Biochemist: The target is the haemolysin activator HlyB C-terminal domain-containing protein from Simonsiella muelleri.

Target sequence: MKTERVISRGQKHITYAHLGVDYLNILSEFGGSKIDMQSPKLGVVQTGLSHSQTLDSGIWISGFTVERGTGLFGAKDLDTSPFSSHFTNFLANTSLAQYRRKGNWIIRNQHTLAAQHSDDDLYSTKQISITDRNSVRGFNQYSLNGNTGIYAQNTLFAKKYLPNQFSIEPYIGIDGGWVKDEGWQRAFGGAVGLNVAYGNHWQMGVESAYGFAFSKNSDKIRQRQITASLRMMF

Starting nanobody, numbered sequentially along the chain: QVQLVESGGGLVQAGGSLRLSCAASGIDVLLNDMAWYRQDPGKQRALVARIFVAGFTDYDDSVKGRFTISRDNAKNTVHLQMNSLKPEDTAVYYCNARDEETGQNYWGQGTQVTVSS

Modelled complex:
Amino acid sequence: MKTERVISRGQKHITYAHLGVDYLNILSEFGGSKIDMQSPKLGVVQTGLSHSQTLDSGIWISGFTVERGTGLFGAKDLDTSPFSSHFTNFLANTSLAQYRRKGNWIIRNQHTLAAQHSDDDLYSTKQISITDRNSVRGFNQYSLNGNTGIYAQNTLFAKKYLPNQFSIEPYIGIDGGWVKDEGWQRAFGGAVGLNVAYGNHWQMGVESAYGFAFSKNSDKIRQRQITASLRMMF
Amino acid sequence: QVQLVESGGGLVQAGGSLRLSCAASGIDVLLNDMAWYRQDPGKQRALVARIFVAGFTDYDDSVKGRFTISRDNAKNTVHLQMNSLKPEDTAVYYCNARDEETGQNYWGQGTQVTVSS
Repeated sequence: MKTERVISRGQKHITYAHLGVDYLNILSEFGGSKIDMQSPKLGVVQTGLSHSQTLDSGIWISGFTVERGTGLFGAKDLDTSPFSSHFTNFLANTSLAQYRRKGNWIIRNQHTLAAQHSDDDLYSTKQISITDRNSVRGFNQYSLNGNTGIYAQNTLFAKKYLPNQFSIEPYIGIDGGWVKDEGWQRAFGGAVGLNVAYGNHWQMGVESAYGFAFSKNSDKIRQRQITASLRMMF
Repeated sequence: QVQLVESGGGLVQAGGSLRLSCAASGIDVLLNDMAWYRQDPGKQRALVARIFVAGFTDYDDSVKGRFTISRDNAKNTVHLQMNSLKPEDTAVYYCNARDEETGQNYWGQGTQVTVSS
């Protein structure tokens, strides 16, 4: 459940305040038995601000959220788990998109940055991950998570509207991230991709991404991920 | 719930002007691409004008120099100023918004523009 309210609006900006309450009840099992340290019950209260600002040829969006794990909805610490259902978590994000027209193309450079900090031992569902599609691209079987971390994703898109309601949008990007998990771990990634859309009926995407990470023992990890997506509007 | 409500259509003599308005709720016109489309009977909707998040505009060739799309973020509204109207501009005009987060398109109910000779 989440509520947002406009607290300021002008010709070039909008600022929202938000308040939310979430309940998470996740059951993990091994051999048909519950695994308590991986089966959290979490009652989470969230509050924060988001600000959107237009620039001459772009848009800047930033947000800051405080999450508080509480005893709501029967959430409580488990004796068998080192993780806490009572926690404080700080989240920040910002993004910048800049646009240029070049002939029949609209070029967009998109930069996103997200950070999280907590002094508490968070369940994995509340940890920041730097090895997923919205952070450092290119990983499919390697995960870097922690209570504290930061990542950036940087993508250059070129979009062209074609006849008969088609559009194409090739892109290329580079990503980086750092997360604390018994020491600082880092990952880097890159991607190339293509989005294709037809009117209001469907959109498709194909992406090839490479990820490169350093483990705790200085082992080097490389992965490649090829992703295809289809979204249909009926 | 996203809603787009068009207004400002009507009957006008050739050479006249109309100003269409699209009031948005549940979606921010500042943060999303907005457009006006027209529909002739028995045909698919065709783009008339688009304003991108960054403020760039595109127009169908048949309306360049005569129509102007603009946004008023304080009122969460998009406008189409239609000048030097011709009988061939007669159509139902629809407001369109594309939600950048979901990729979903939203449409208004349409407003009739009729240009008499």

Structural biologist: Every structure and outcome here comes from comparing computed models, not from measurement.

Biochemist: What does Q104→R in the nanobody's CDR3 do?

Structural biologist: Computed binding is essentially unchanged. The glutamine only grazes the target's R231, and the arginine only grazes its M233. Neither finds a firm partner, and the starting sequence remains the working design.

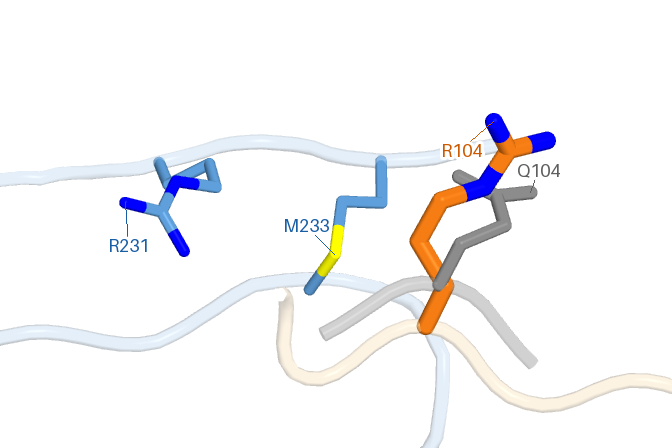
Q104→R near target R231 and M233, with the old side chain in gray, the new one in orange and target residues in blue. In every panel, a dashed line is a polar contact in that particular model; the text goes by what most predictions agree on, which may be fewer bonds.

Biochemist: What about L30→F in CDR1 together with V53→S in CDR2?

Structural biologist: That variant comes out far behind in the prediction and is dropped. L30 rests against the target's H13, I14 and T54, and V53 against its I59, but after the substitutions the model cannot place the nanobody reliably. A bulky ring may fit poorly, or serine may give up a useful hydrophobic contact; the pair doesn't tell us which.

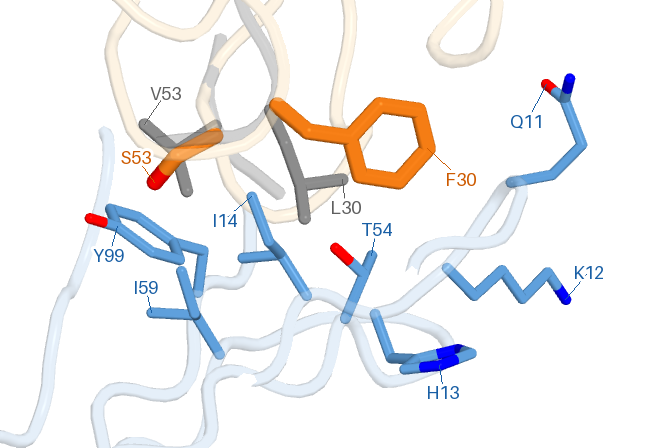
L30→F and V53→S with target residues including H13, I14, T54 and I59.

Biochemist: And G103→S in CDR3?

Structural biologist: The modelled interface holds level. Glycine skims the target's Q203, R231 and M233, while serine makes a hydrogen bond to Q203. That bond brings no evident advantage, so glycine stays.

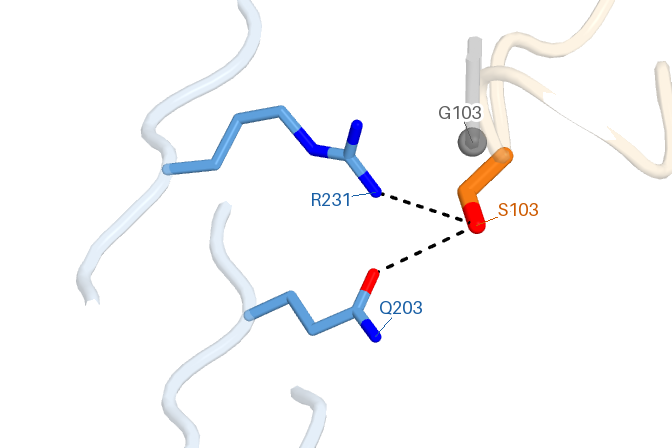
G103→S beside target Q203 and R231.

Biochemist: How does A54→P in CDR2 fare with E101→Q in CDR3?

Structural biologist: Computed binding goes up, and both enter the working design. Proline keeps alanine's contact with the target's Y99 and adds S57. The glutamate has no stable partner, and the glutamine just brushes target R231. The nanobody's F56 also gains contact with target R101. Proline might stiffen the loop as well as extend its contact, but neither substitution can be credited separately.

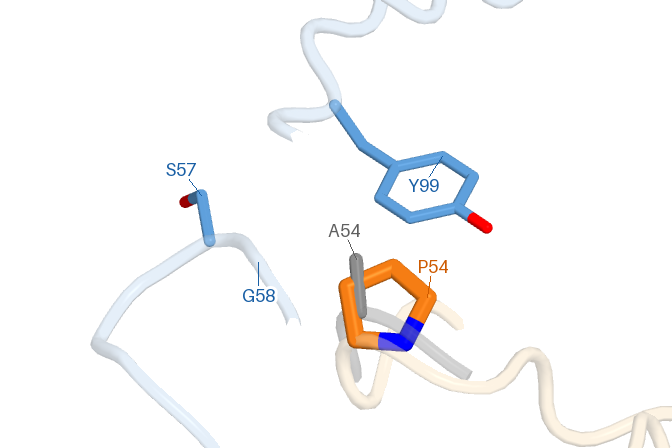
A54→P beside target S57, G58 and Y99.

Biochemist: What happens with E100→T in CDR3?

Structural biologist: The prediction hardly moves, so E100 remains. Neither side chain holds on to the target in this design, and a new contact between the nanobody's R50 and target Y161 makes no clear difference.

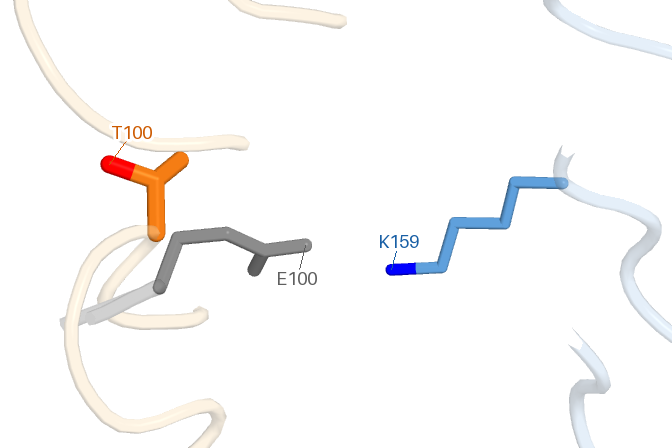
E100→T near target K159.

Biochemist: What does F52→W do in CDR2?

Structural biologist: It is expected neither to help nor to hurt. Both rings lie against the target's I106 and Y161. There seems to be room for tryptophan but no reward for its extra size, and it isn't adopted.

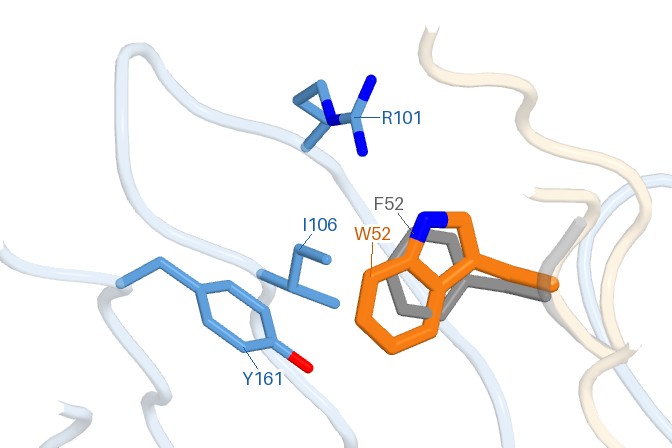
F52→W with target R101, I106 and Y161.

Biochemist: And F52→K?

Structural biologist: The modelled interface deteriorates, so phenylalanine stays. Lysine hydrogen-bonds to target Y161 but gives up the ring's packing against that residue and I106. The nanobody's F56 also loses touch with target R100 and R101. A flexible, charged chain is probably a poor replacement for a flat surface here.

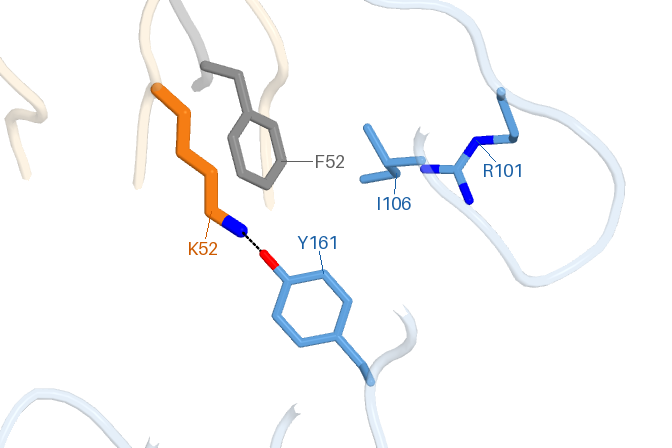
F52→K with target R101, I106 and Y161.

Biochemist: What about L30→M in CDR1?

Structural biologist: This one comes out ahead in the prediction and is carried forward. Methionine retains leucine's contacts with target H13, I14 and T54 and also reaches K12 and S52. Its longer, unbranched chain plausibly follows the surface more closely. Elsewhere, the nanobody's D33 gains a salt bridge to target K159 and a hydrogen bond to Y161, which may contribute.

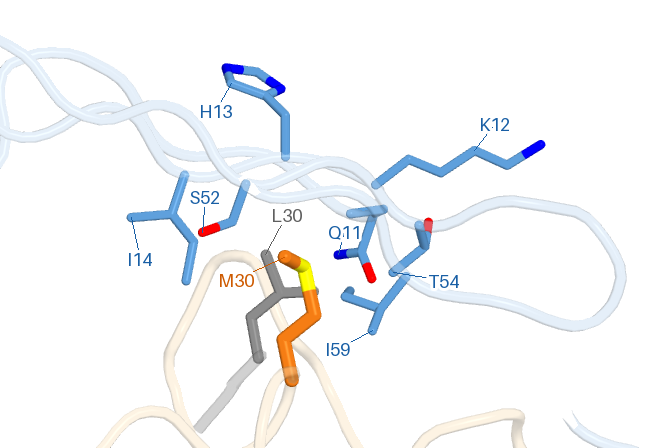
L30→M among target residues including K12, H13, I14, S52 and T54.

Biochemist: How does F52→H compare?

Structural biologist: It is expected to help, and histidine joins the working design. The imidazole keeps the ring contacts with target I106 and Y161 and adds a hydrogen bond to R101, so it offers a polar atom without sacrificing packing. The nanobody's E100 also engages target Y99 and R108, so the gain may not all be local.

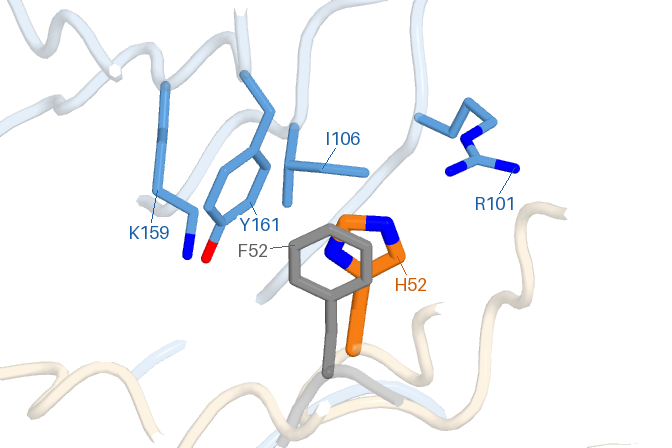
F52→H with target R101, I106, K159 and Y161.

Biochemist: What comes of R50→W in CDR2?

Structural biologist: Computed binding stays about where it is, and arginine is retained. Either side chain leans on target Y161. The nanobody's D33 loses its links to target K159 and Y161, while its Y37 gains a hydrogen bond to target N200; such changes may offset each other.

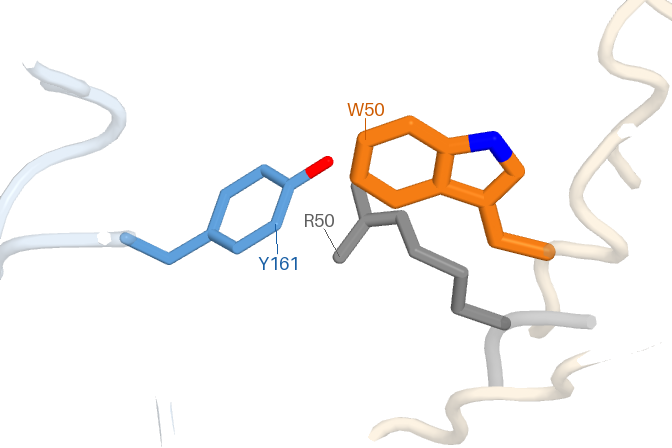
R50→W beside target Y161.

Biochemist: And H52→G?

Structural biologist: Computed binding goes down, so histidine stays. With no side chain, the position loses the hydrogen bond to target R101 and the contacts with I106 and Y161. The nanobody shifts on the target, and its D33 lets go of K159 and Y161. Together with the lysine result, this suggests that a ring here helps seat CDR2.

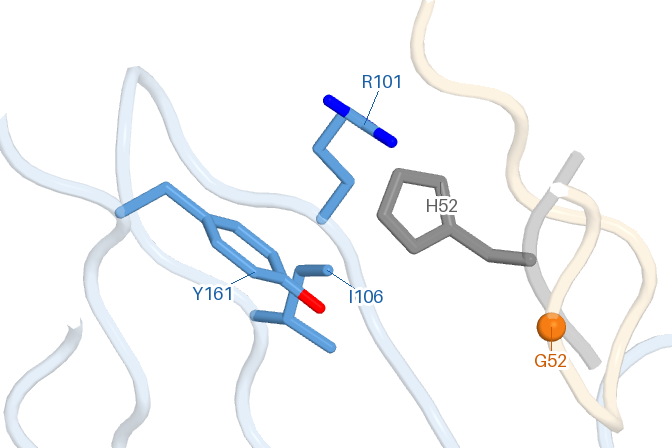
H52→G with target R101, I106 and Y161.

Biochemist: What does R98→S do in CDR3?

Structural biologist: It comes out about even in the prediction and isn't kept. Arginine touches target K159 and Y161, hydrogen-bonds to S167 and forms a salt bridge with E169, whereas serine makes no lasting contact. However, arginine also puts a positive charge next to that of K159, so relief from repulsion may balance the losses.

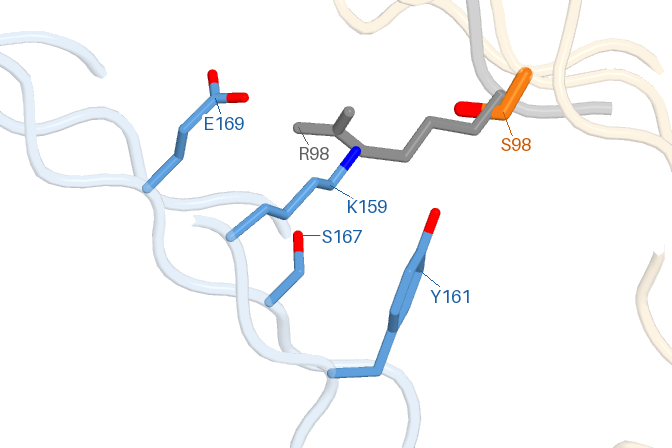
R98→S with target K159, Y161, S167 and E169.

Biochemist: What about L31→F in CDR1 combined with N105→I in CDR3?

Structural biologist: The modelled interface deteriorates sharply, and neither goes forward. Phenylalanine meets the same target residues as leucine, I14, S52 and I59, but the nanobody's neighbouring M30 loses I14 and S52, and its D28 loses I14. Isoleucine still touches target G199 but cannot make asparagine's hydrogen bond to that backbone. Crowding in CDR1, the missing bond or both could be responsible.

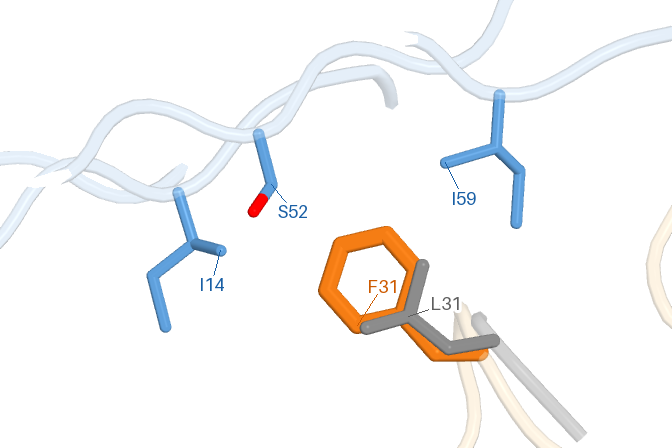
L31→F with target I14, S52 and I59.

Biochemist: How does R98→Y fare?

Structural biologist: There is no real change in computed binding, so R98 stays. Tyrosine gives up arginine's contacts, including the salt bridge to target E169, and only brushes Q203. As with serine, losing the repulsion from target K159 might compensate.

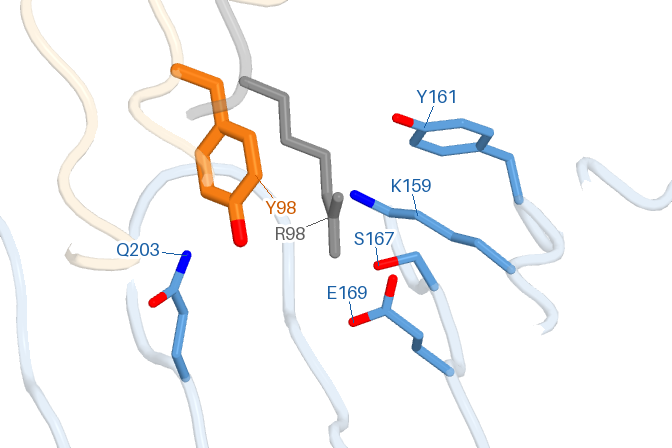
R98→Y with target K159, Y161, S167, E169 and Q203.

Biochemist: What happens with N32→Y in CDR1?

Structural biologist: The modelled interface improves, and tyrosine enters the working design. Neither residue makes a steady contact with the target, so direct contacts don't explain the result. The nanobody's M30 trades target T54 for Q53 and I59, its Y37 hydrogen-bonds to target N200, and its D33 loses the salt bridge to target K159. An indirect effect on the loop's shape is possible.

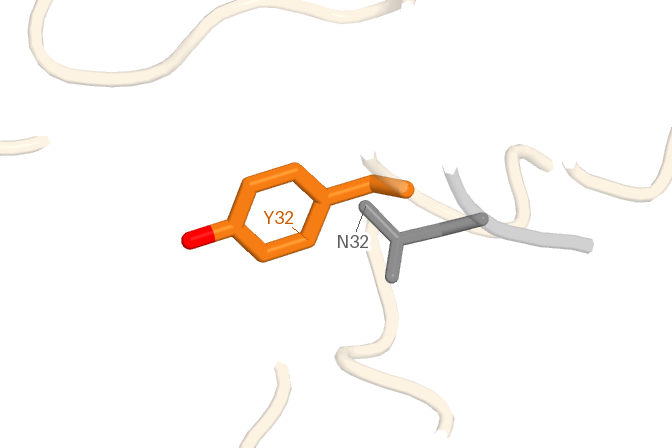
N32→Y, with no target residue close enough to be drawn.

Biochemist: And H52→F, restoring the original residue?

Structural biologist: The two come out level in the prediction, and histidine is retained. In this design it no longer hydrogen-bonds to target R101, and both rings simply sit against I106 and Y161. That suggests the ring is the consistent requirement, while histidine's advantage depends on its surroundings.

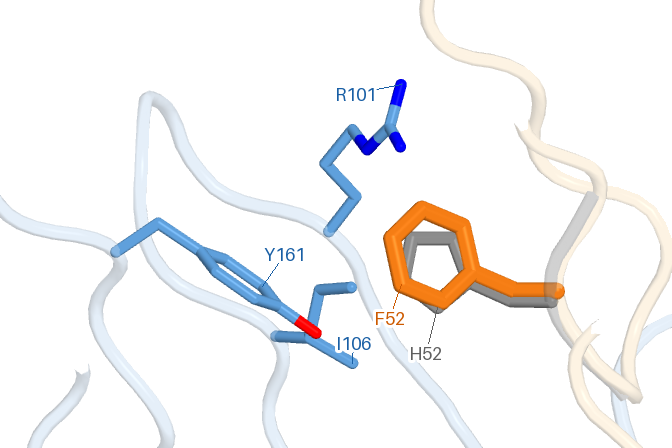
H52→F with target R101, I106 and Y161.

Biochemist: What does F56→I do in CDR2?

Structural biologist: It is expected to hurt considerably, so phenylalanine stays. The ring spans target Y99, R100, R101 and I106, whereas isoleucine reaches only Y99. The nanobody's V53 and E100 also lose contacts with that tyrosine. Being hydrophobic is apparently not enough: a broad aromatic face can lie along arginine side chains in a way that a short, branched one cannot.

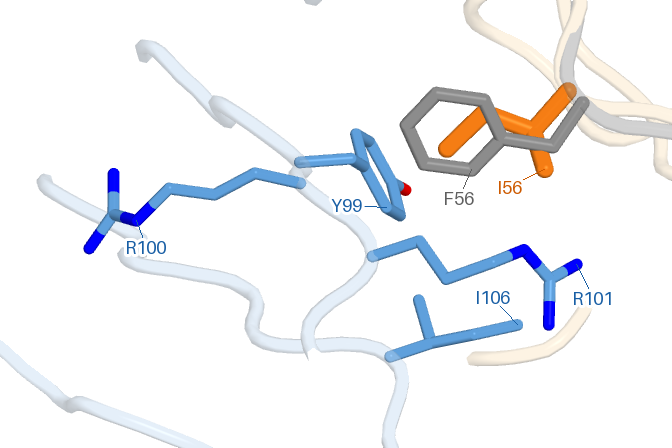
F56→I with target Y99, R100, R101 and I106.

Biochemist: Which design is best overall?

Structural biologist: The one carrying L30→M, N32→Y, F52→H, A54→P and E101→Q. It comes out far ahead of the start in the prediction, with a confidently modelled interface.

Final sequence: QVQLVESGGGLVQAGGSLRLSCAASGIDVMLYDMAWYRQDPGKQRALVARIHVPGFTDYDDSVKGRFTISRDNAKNTVHLQMNSLKPEDTAVYYCNARDEQTGQNYWGQGTQVTVSS

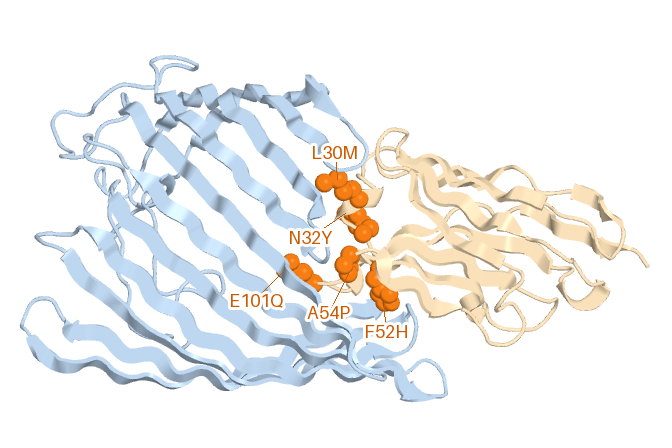
The final complex, with the target in pale blue, the nanobody in pale orange and the side chains that differ from the start as orange spheres.

Biochemist: What does this target want from a binder?

Structural biologist: The predictions favor rings in CDR2: phenylalanine at 56 across the target's Y99, R100, R101 and I106, and histidine or another aromatic at 52 against its I106 and Y161. In CDR1 they favor flexible methionine at 30, along the target strand around H13 and I14, and tyrosine at 32, whose role seems indirect. The nanobody's L31 and V53 cover target I59. Proline at 54 and glutamine at 101 are favored as a pair.

Salt bridges surround this core in the model, joining the nanobody's D28, D58 and E100 to the target's R9, R101 and R108, respectively, though none is shown to be essential. Binder positions 50, 98, 103 and 104 tolerate the replacements tried, with no predicted gain.

The predictions argue against lysine or glycine at 52 and isoleucine at 56. They also disfavor L30→F with V53→S, and L31→F with N105→I, although the blame within each pair is unresolved. Above all, they favor keeping the CDR2 rings in place, since a new hydrogen bond at 52 does not make up for lost packing.